# Substitutions in a helical minibinder against a DUF4440 protein

The target was a DUF4440 domain-containing protein from Bacteroidota: MKSQLEDQTTQAIQAILDRFVTVWNQKEVEAFGELFTKNAEFIDVVGQVALGKAAIKQQHEFPFTVVMKQAVLELKNLYARALKADLVMVSGNWKVEGSLTPDGKPLPTRNGVIQFVLELLDNQWKILLVHNSDNALPYDRQETFLEKK

The starting design was a 65-residue minibinder: MISRAEKERRLRTLAGFFDINLLYRIQEYLKSGGSDKEKFLKEIRDFIESYSKAFEEILNIKEER

Folding the sequences together gives this model.
Amino acid sequence: MKSQLEDQTTQAIQAILDRFVTVWNQKEVEAFGELFTKNAEFIDVVGQVALGKAAIKQQHEFPFTVVMKQAVLELKNLYARALKADLVMVSGNWKVEGSLTPDGKPLPTRNGVIQFVLELLDNQWKILLVHNSDNALPYDRQETFLEKK
Amino acid sequence: MISRAEKERRLRTLAGFFDINLLYRIQEYLKSGGSDKEKFLKEIRDFIESYSKAFEEILNIKEER
């Protein structure tokens, strides 16, 4: 993971995000929820907002058991930067392979952008915010306003 | 049995994945240059049928009262 942080902080945050991927791939909803702060927020790829750890668990229960049960998540191009001493943002990309239709037929690989905000609480980093978006675009947008590169 | 709220959440989640994955299938066809129209149409029909059945299964779950 590329980082503006001290090495020890980078390693601690990388470990949390490695566990995020691991428990997501295991479809372990209880363990997945424990990565988050009590008042964390999760915005999923379809724009649904879960407020709080319990809501985040509930938000993932159905997808993990049906449409995503065979899917494999990977995080890539992660970049960590401090917002404050106890508040870090990580931005990067996700890829999901092995999605199935409800009747078990293969679906294309999906990919997108993900941002995490992590908070240091009681010497432990926990996820305060996840904002997730899919690169599939339903409409043409005003992308001409994003001409500066 | 599930609560009415949980049934609604499942319906919305399934609809979102239907929408997203339909876009990916269309994008695959367009990237291929439209080379096999009949294959694409069959895949779209099967895709729609699969989700239609999944929606029906959710709707048929008995609600808590």

The site on the target included a helical stretch around Gln58, Glu61, Phe62 and Pro63, with Val67 and Met68 in a nearby loop. A longer loop ran from Thr101 to Thr109, and Gln48, Arg110, Asn111 and the segment from Asp134 to Leu137 also lined the surface. The binder met this site with two helices.

All structures and binding outcomes here were computed, not measured. Each variant carried one substitution and was compared with its parent, the best design up to that point.

## Arg25Leu

Arg25, on the binder's first helix, hydrogen-bonded to the backbone of target Pro106 and rested against Pro108. Replacing it with leucine was expected to strengthen the complex, and this variant became the parent.

Leu25 gave up the hydrogen bond but touched both Leu107 and Pro108 on the target. A nonpolar side chain probably suited this greasy stretch of loop better than a charged one.

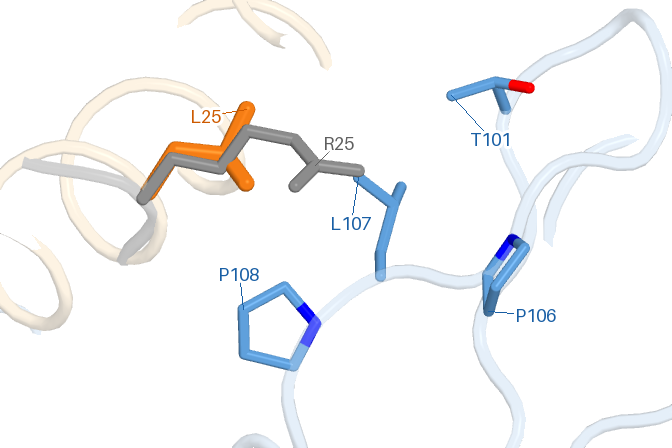
Arg25Leu beside target Pro106, Leu107 and Pro108, with the old side chain in gray, the new one in orange and target residues in blue. Dashes in these pictures mark polar contacts in a single prediction; the description keeps to bonds found in a majority of the models.

## Phe47Leu

Phe47, on the binder's second helix, leaned on target Leu107. Leucine here did not move predicted binding appreciably, so phenylalanine stayed.

Leu47 reached the same target residue, which suggests that this contact did not require an aromatic ring.

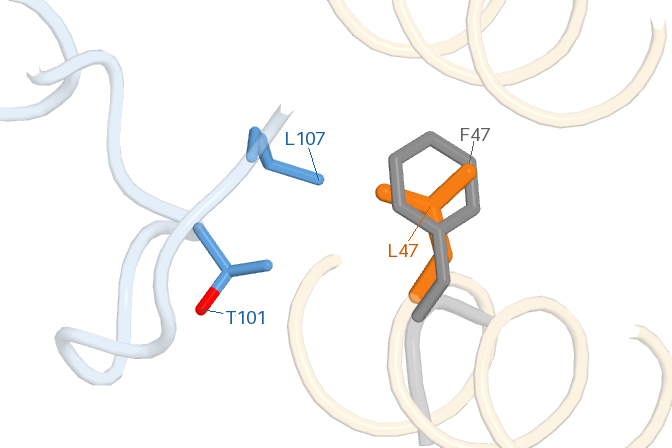
Phe47Leu with target Thr101 and Leu107.

## Tyr51Phe

In the parent, Tyr51 on the second helix lay against target Pro102. With Tyr51Phe, the modelled complex seemed more tightly bound, and the substitution was carried forward.

Phe51 covered target Thr101 as well as Pro102, although the binder lost hydrogen bonds to target Gln48 and Gln58 elsewhere. The tyrosine hydroxyl had made no hydrogen bond to the target, so removing it may have let the ring settle without burying an unpaired polar group.

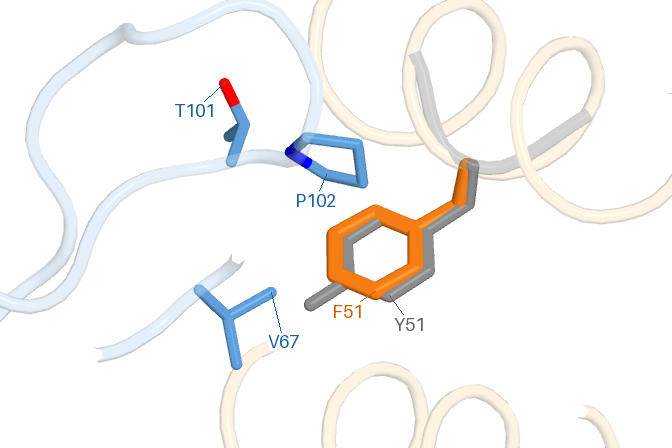
Tyr51Phe with target Val67, Thr101 and Pro102.

## Gln27Glu

The binder's Gln27 sat against target Leu137. Changing it to glutamate left predicted affinity about where it was, and the parent was retained.

Glu27 only grazed Leu137, so that contact probably contributed little.

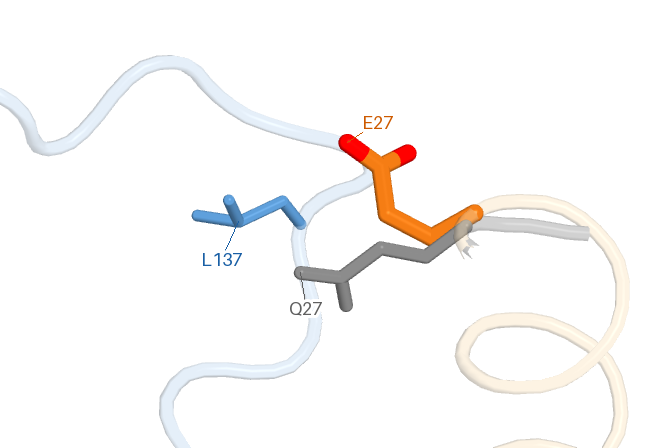
Gln27Glu next to target Leu137.

## Arg12Tyr

Arg12, on the first helix, just brushed target Gln48. The tyrosine variant had a computed affinity similar to the parent's and was not adopted.

Tyr12 made equally faint contact with Gln48. The position appeared too peripheral for a ring to add useful packing.

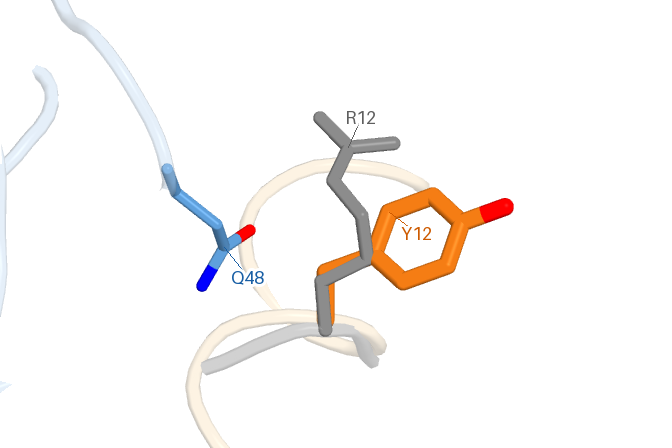
Arg12Tyr near target Gln48.

## Leu25Met

By this point, the binder's Leu25 rested on target Pro108 alone. Methionine in its place was expected to leave the complex essentially unchanged, so leucine remained.

Met25 also lay on Pro108. Either nonpolar side chain seemed long enough to cover the proline ring.

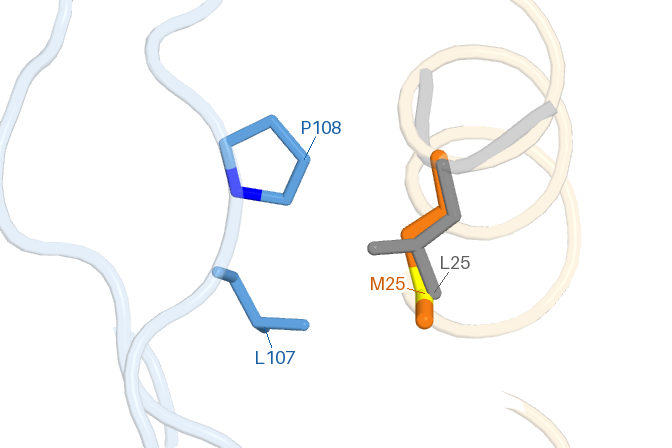
Leu25Met with target Leu107 and Pro108.

## Phe51Glu

The binder's Phe51 spanned target Thr101 and Pro102. Substituting glutamate severely impaired predicted binding, and the variant was dropped.

Glu51 kept Pro102 but lost Thr101, while binder Phe17 came away from target Pro63. Hydrogen bonds to target Gln48 and Gln58 returned without rescuing the design. Exchanging a broad nonpolar face for a carboxylate, which is costly to strip of water, was the likely problem.

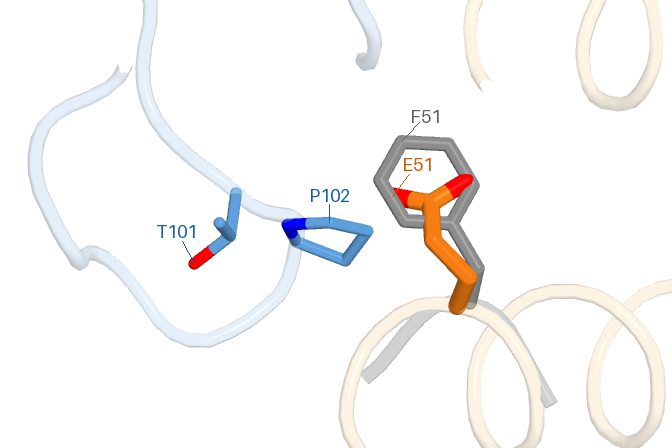
Phe51Glu with target Thr101 and Pro102.

## Phe47Glu

Phe47 was one of the binder's contacts with target Leu107. With glutamate there, the complex was predicted to be far more loosely bound, and phenylalanine was kept.

The variant could not be placed on the target with confidence, leaving no reliable contacts to interpret. Since leucine had been tolerated, the position probably needed hydrophobic character, whether or not it came as a ring.

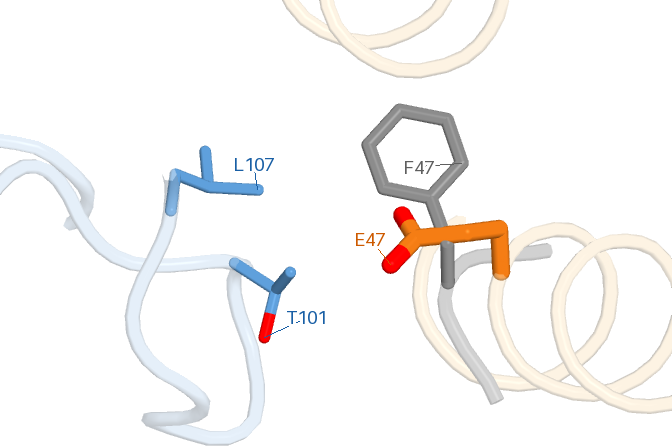
Phe47Glu with target Thr101 and Leu107.

## Asn21Ile

Asn21, on the first helix, also touched target Leu107. Isoleucine lowered the predicted affinity and was not carried forward.

Ile21 still met Leu107, but binder Phe47 lost its hold on that residue and binder Phe51 lost target Thr101. The branched side chain may have crowded its neighbors, so that adding hydrophobic bulk cost packing elsewhere.

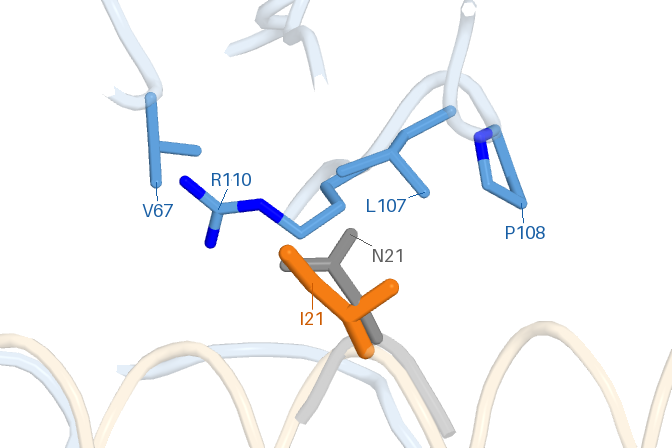
Asn21Ile among target Val67, Leu107, Pro108 and Arg110.

## Ala54Phe

Ala54, on the second helix, tucked its methyl group against target Pro102. The phenylalanine variant came out below the parent in computed affinity, so alanine stayed.

Phe54 reached target Phe62 and Val66 as well as Pro102, but binder Ser50 lost its packing against target Asp103. The ring may have wedged the helix out of its preferred position. Touching more of the target did not guarantee a better fit.

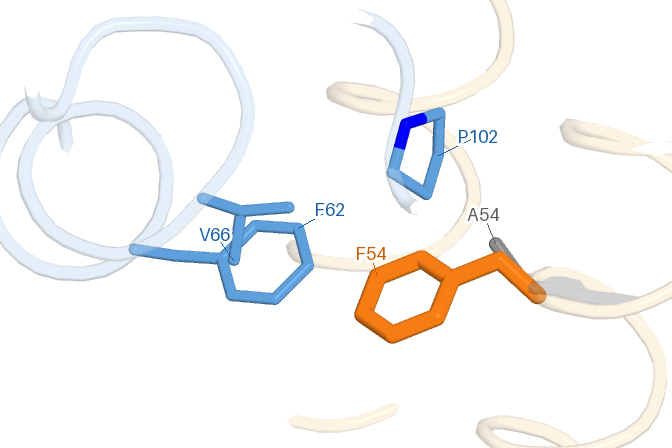
Ala54Phe with target Phe62, Val66 and Pro102.

## Arg10Ala

Arg10, early in the first helix, lay against target Phe62. Trimming it to alanine was expected to weaken the complex, and the parent stood.

Ala10 made no consistent contact with the target. Binder Thr13 also lost target Phe62, and binder Phe17 lost target Pro63. The long arginine side chain apparently helped seat this end of the helix.

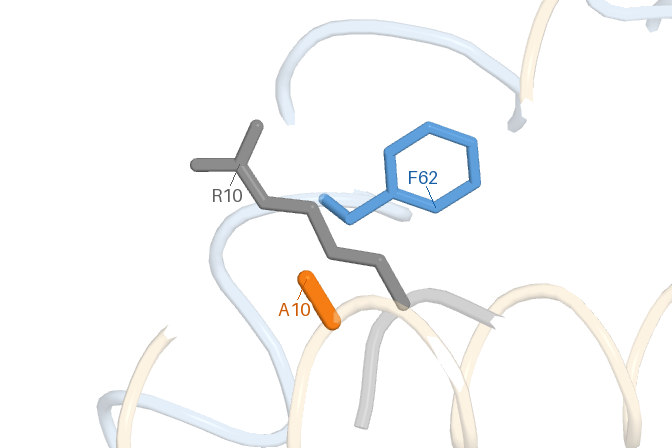
Arg10Ala near target Phe62.

## Phe51Met

Binder Phe51, whose ring covered target Thr101 and Pro102, was next changed to methionine. This greatly impaired binding in the prediction, and the ring was retained.

Met51 touched only Pro102, and binder Ser50 lost its packing and backbone hydrogen bond with target Asp103. Hydrophobicity alone was therefore not enough. With both glutamate and methionine far behind phenylalanine, and tyrosine behind it too, the loop seemed to favor a flat, rigid, nonpolar ring.

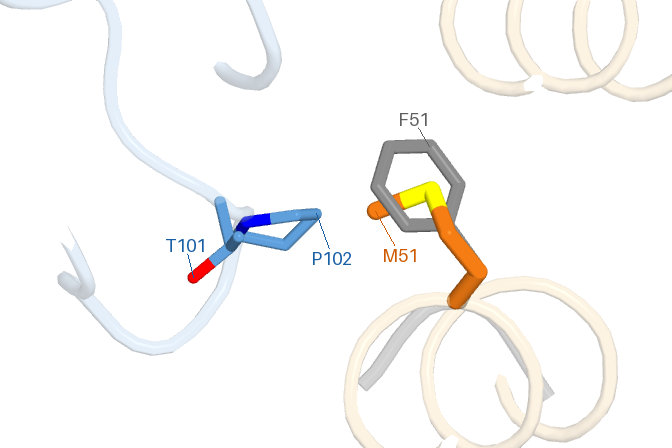
Phe51Met with target Thr101 and Pro102.

## Arg10Met

The binder's Arg10, resting on target Phe62, was also exchanged for methionine. The modelled complex seemed more loosely bound, so arginine stayed.

Met10 preserved the Phe62 contact, but binder Glu6 now sat close to the like-charged target Glu61. Since neither alanine nor methionine matched arginine, its positive charge may have mattered, either by interacting with the aromatic ring or by offsetting the nearby acids.

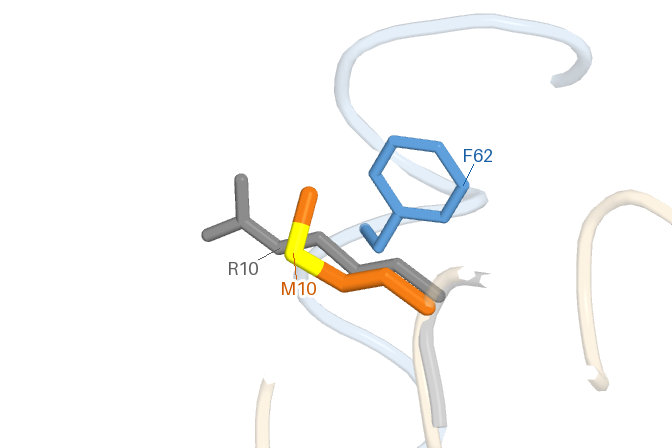
Arg10Met beside target Phe62.

## Arg12Ser

Binder Arg12 had only a glancing contact with target Gln48. Shortening it to serine kept predicted affinity roughly level, and the parent was unchanged.

Ser12 skimmed Gln48 in the same way. Arginine, tyrosine and serine all performing alike suggested that this side chain did little at the interface.

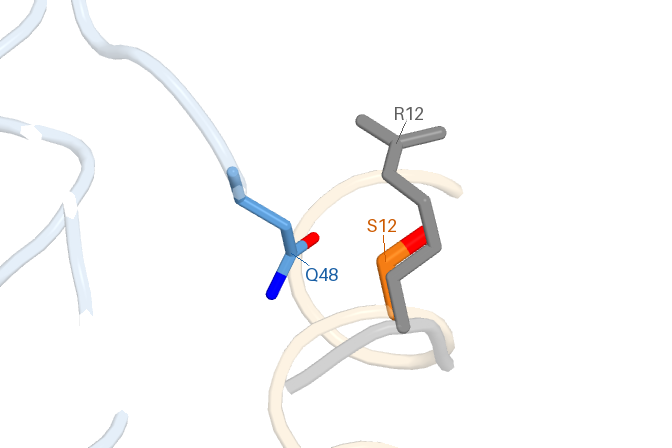
Arg12Ser near target Gln48.

## Phe17Ile

Phe17, midway along the first helix, nestled among target Pro63, Val67 and Met68. The isoleucine variant had lower computed affinity than the parent and was set aside.

Ile17 touched only Val67. The shorter, branched side chain probably could not span the hydrophobic patch that the ring had covered.

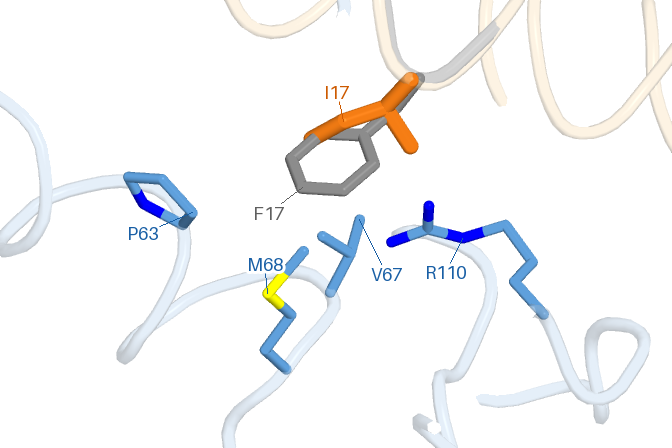
Phe17Ile with target Pro63, Val67, Met68 and Arg110.

## Leu25Ala

The binder's Leu25 covered target Pro108. Reducing it to alanine was expected to weaken the complex substantially, and leucine was kept.

Ala25 no longer held any steady contact with the target. Binder Glu28 also slipped off Pro108, and binder Leu23 off target Pro138. Alongside the arginine and methionine results, this pointed to a need for both reach and nonpolar character.

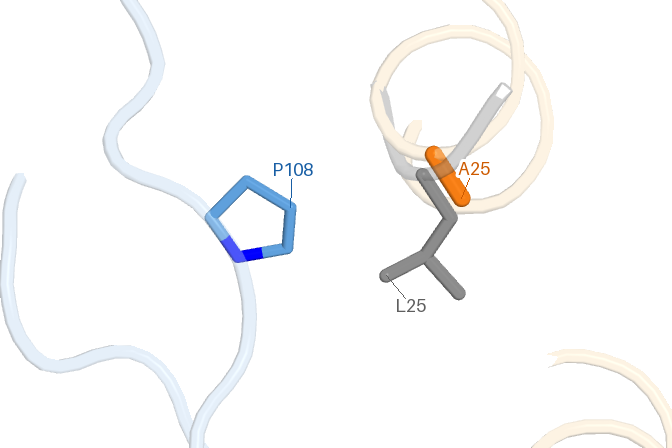
Leu25Ala near target Pro108.

## Ala54Val

Binder Ala54, in contact with target Pro102, was changed to valine. This impaired predicted binding, and alanine remained.

Val54 still touched Pro102, but binder Phe51 traded target Thr101 for Val67. As both valine and phenylalanine fell short, the space probably suited a small residue. Valine's weaker tendency to form helices may also have contributed.

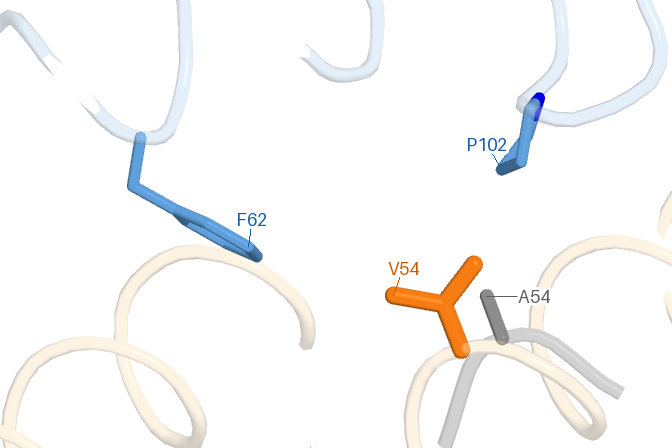
Ala54Val with target Phe62 and Pro102.

## Thr13Ser

Thr13, on the first helix, pressed against target Phe62 and Pro63. With Thr13Ser, the complex seemed more tightly bound in the model, and this variant became the parent.

Ser13 only lightly touched target Gln48, Phe62 and Pro63, while a backbone hydrogen bond appeared between binder Arg12 and Gln48. Removing a methyl group may have let the helix settle differently. Other packing was lost, however, and binder Glu6 approached target Glu61, so the contacts do not fully explain the gain.

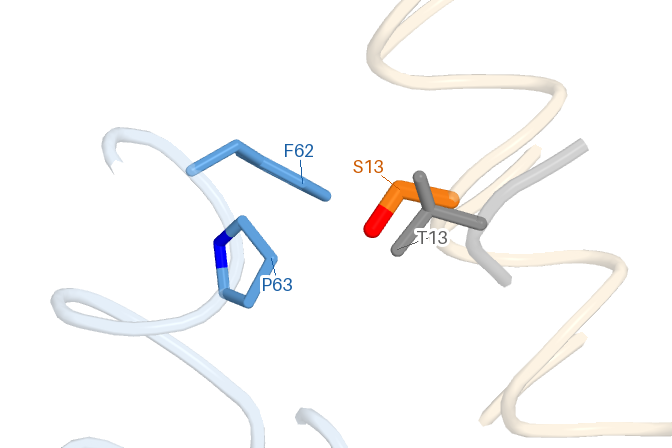
Thr13Ser with target Phe62 and Pro63.

## Glu28Asn

The binder's Glu28 lay against target Pro108. Asparagine made little difference to predicted affinity and was not adopted.

Asn28 scarcely reached Pro108, while binder Leu23 regained target Pro138. Either these changes balanced out or neither contact counted for much.

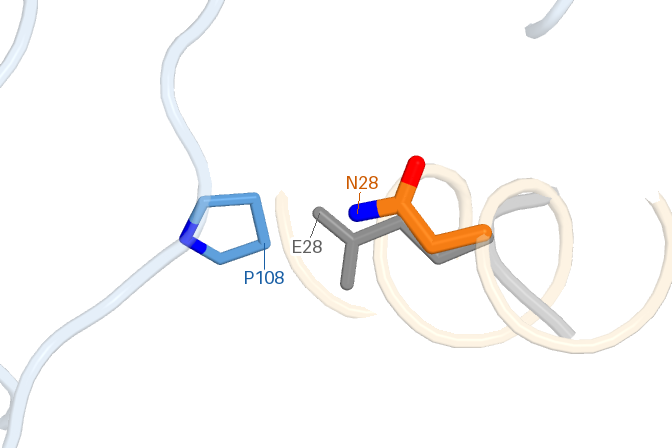
Glu28Asn next to target Pro108.

## The final design

The best design combined Arg25Leu, Tyr51Phe and Thr13Ser. It was predicted to bind far better than the starting design, with a confidently modelled interface.

Its sequence was: MISRAEKERRLRSLAGFFDINLLYLIQEYLKSGGSDKEKFLKEIRDFIESFSKAFEEILNIKEER

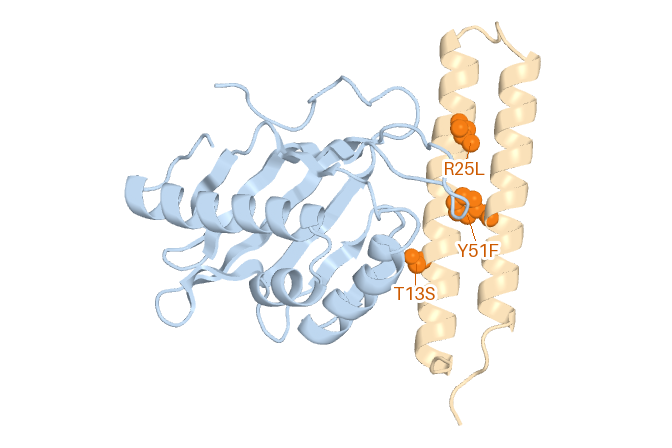
The final complex, with the target in pale blue, the binder in pale orange and the side chains that differ from the start as orange spheres.

## What this target wants from a binder

The predictions favored well-fitted nonpolar contacts along the target's long loop. Binder position 51 did best with phenylalanine over target Thr101 and Pro102. Position 25 needed leucine or methionine against target Pro108, and position 47 accepted phenylalanine or leucine against target Leu107. Around the target's helix, the models preferred phenylalanine at binder position 17, spanning target Pro63, Val67 and Met68, and arginine at position 10, beside target Phe62.

Smaller residues were favored elsewhere on the binder: alanine at 54, serine over threonine at 13, and asparagine over isoleucine at 21. Positions 12, 27 and 28 tolerated the substitutions tried.

Several modelled polar contacts were present in both the starting and final designs. Binder Tyr24 hydrogen-bonded to target Asp134 and the Asn111 backbone, binder Ser50 hydrogen-bonded to target Asp103, and binder Asp46 formed a salt bridge with target Lys105. These positions were never varied, so their importance remained untested.

The largest predicted losses came from glutamate at binder position 47 or 51, methionine at 51 and alanine at 25. The predictions thus favored keeping acidic side chains off the loop's nonpolar surface, preserving the ring and the reach that covered it, and avoiding extra bulk where a small residue already fitted.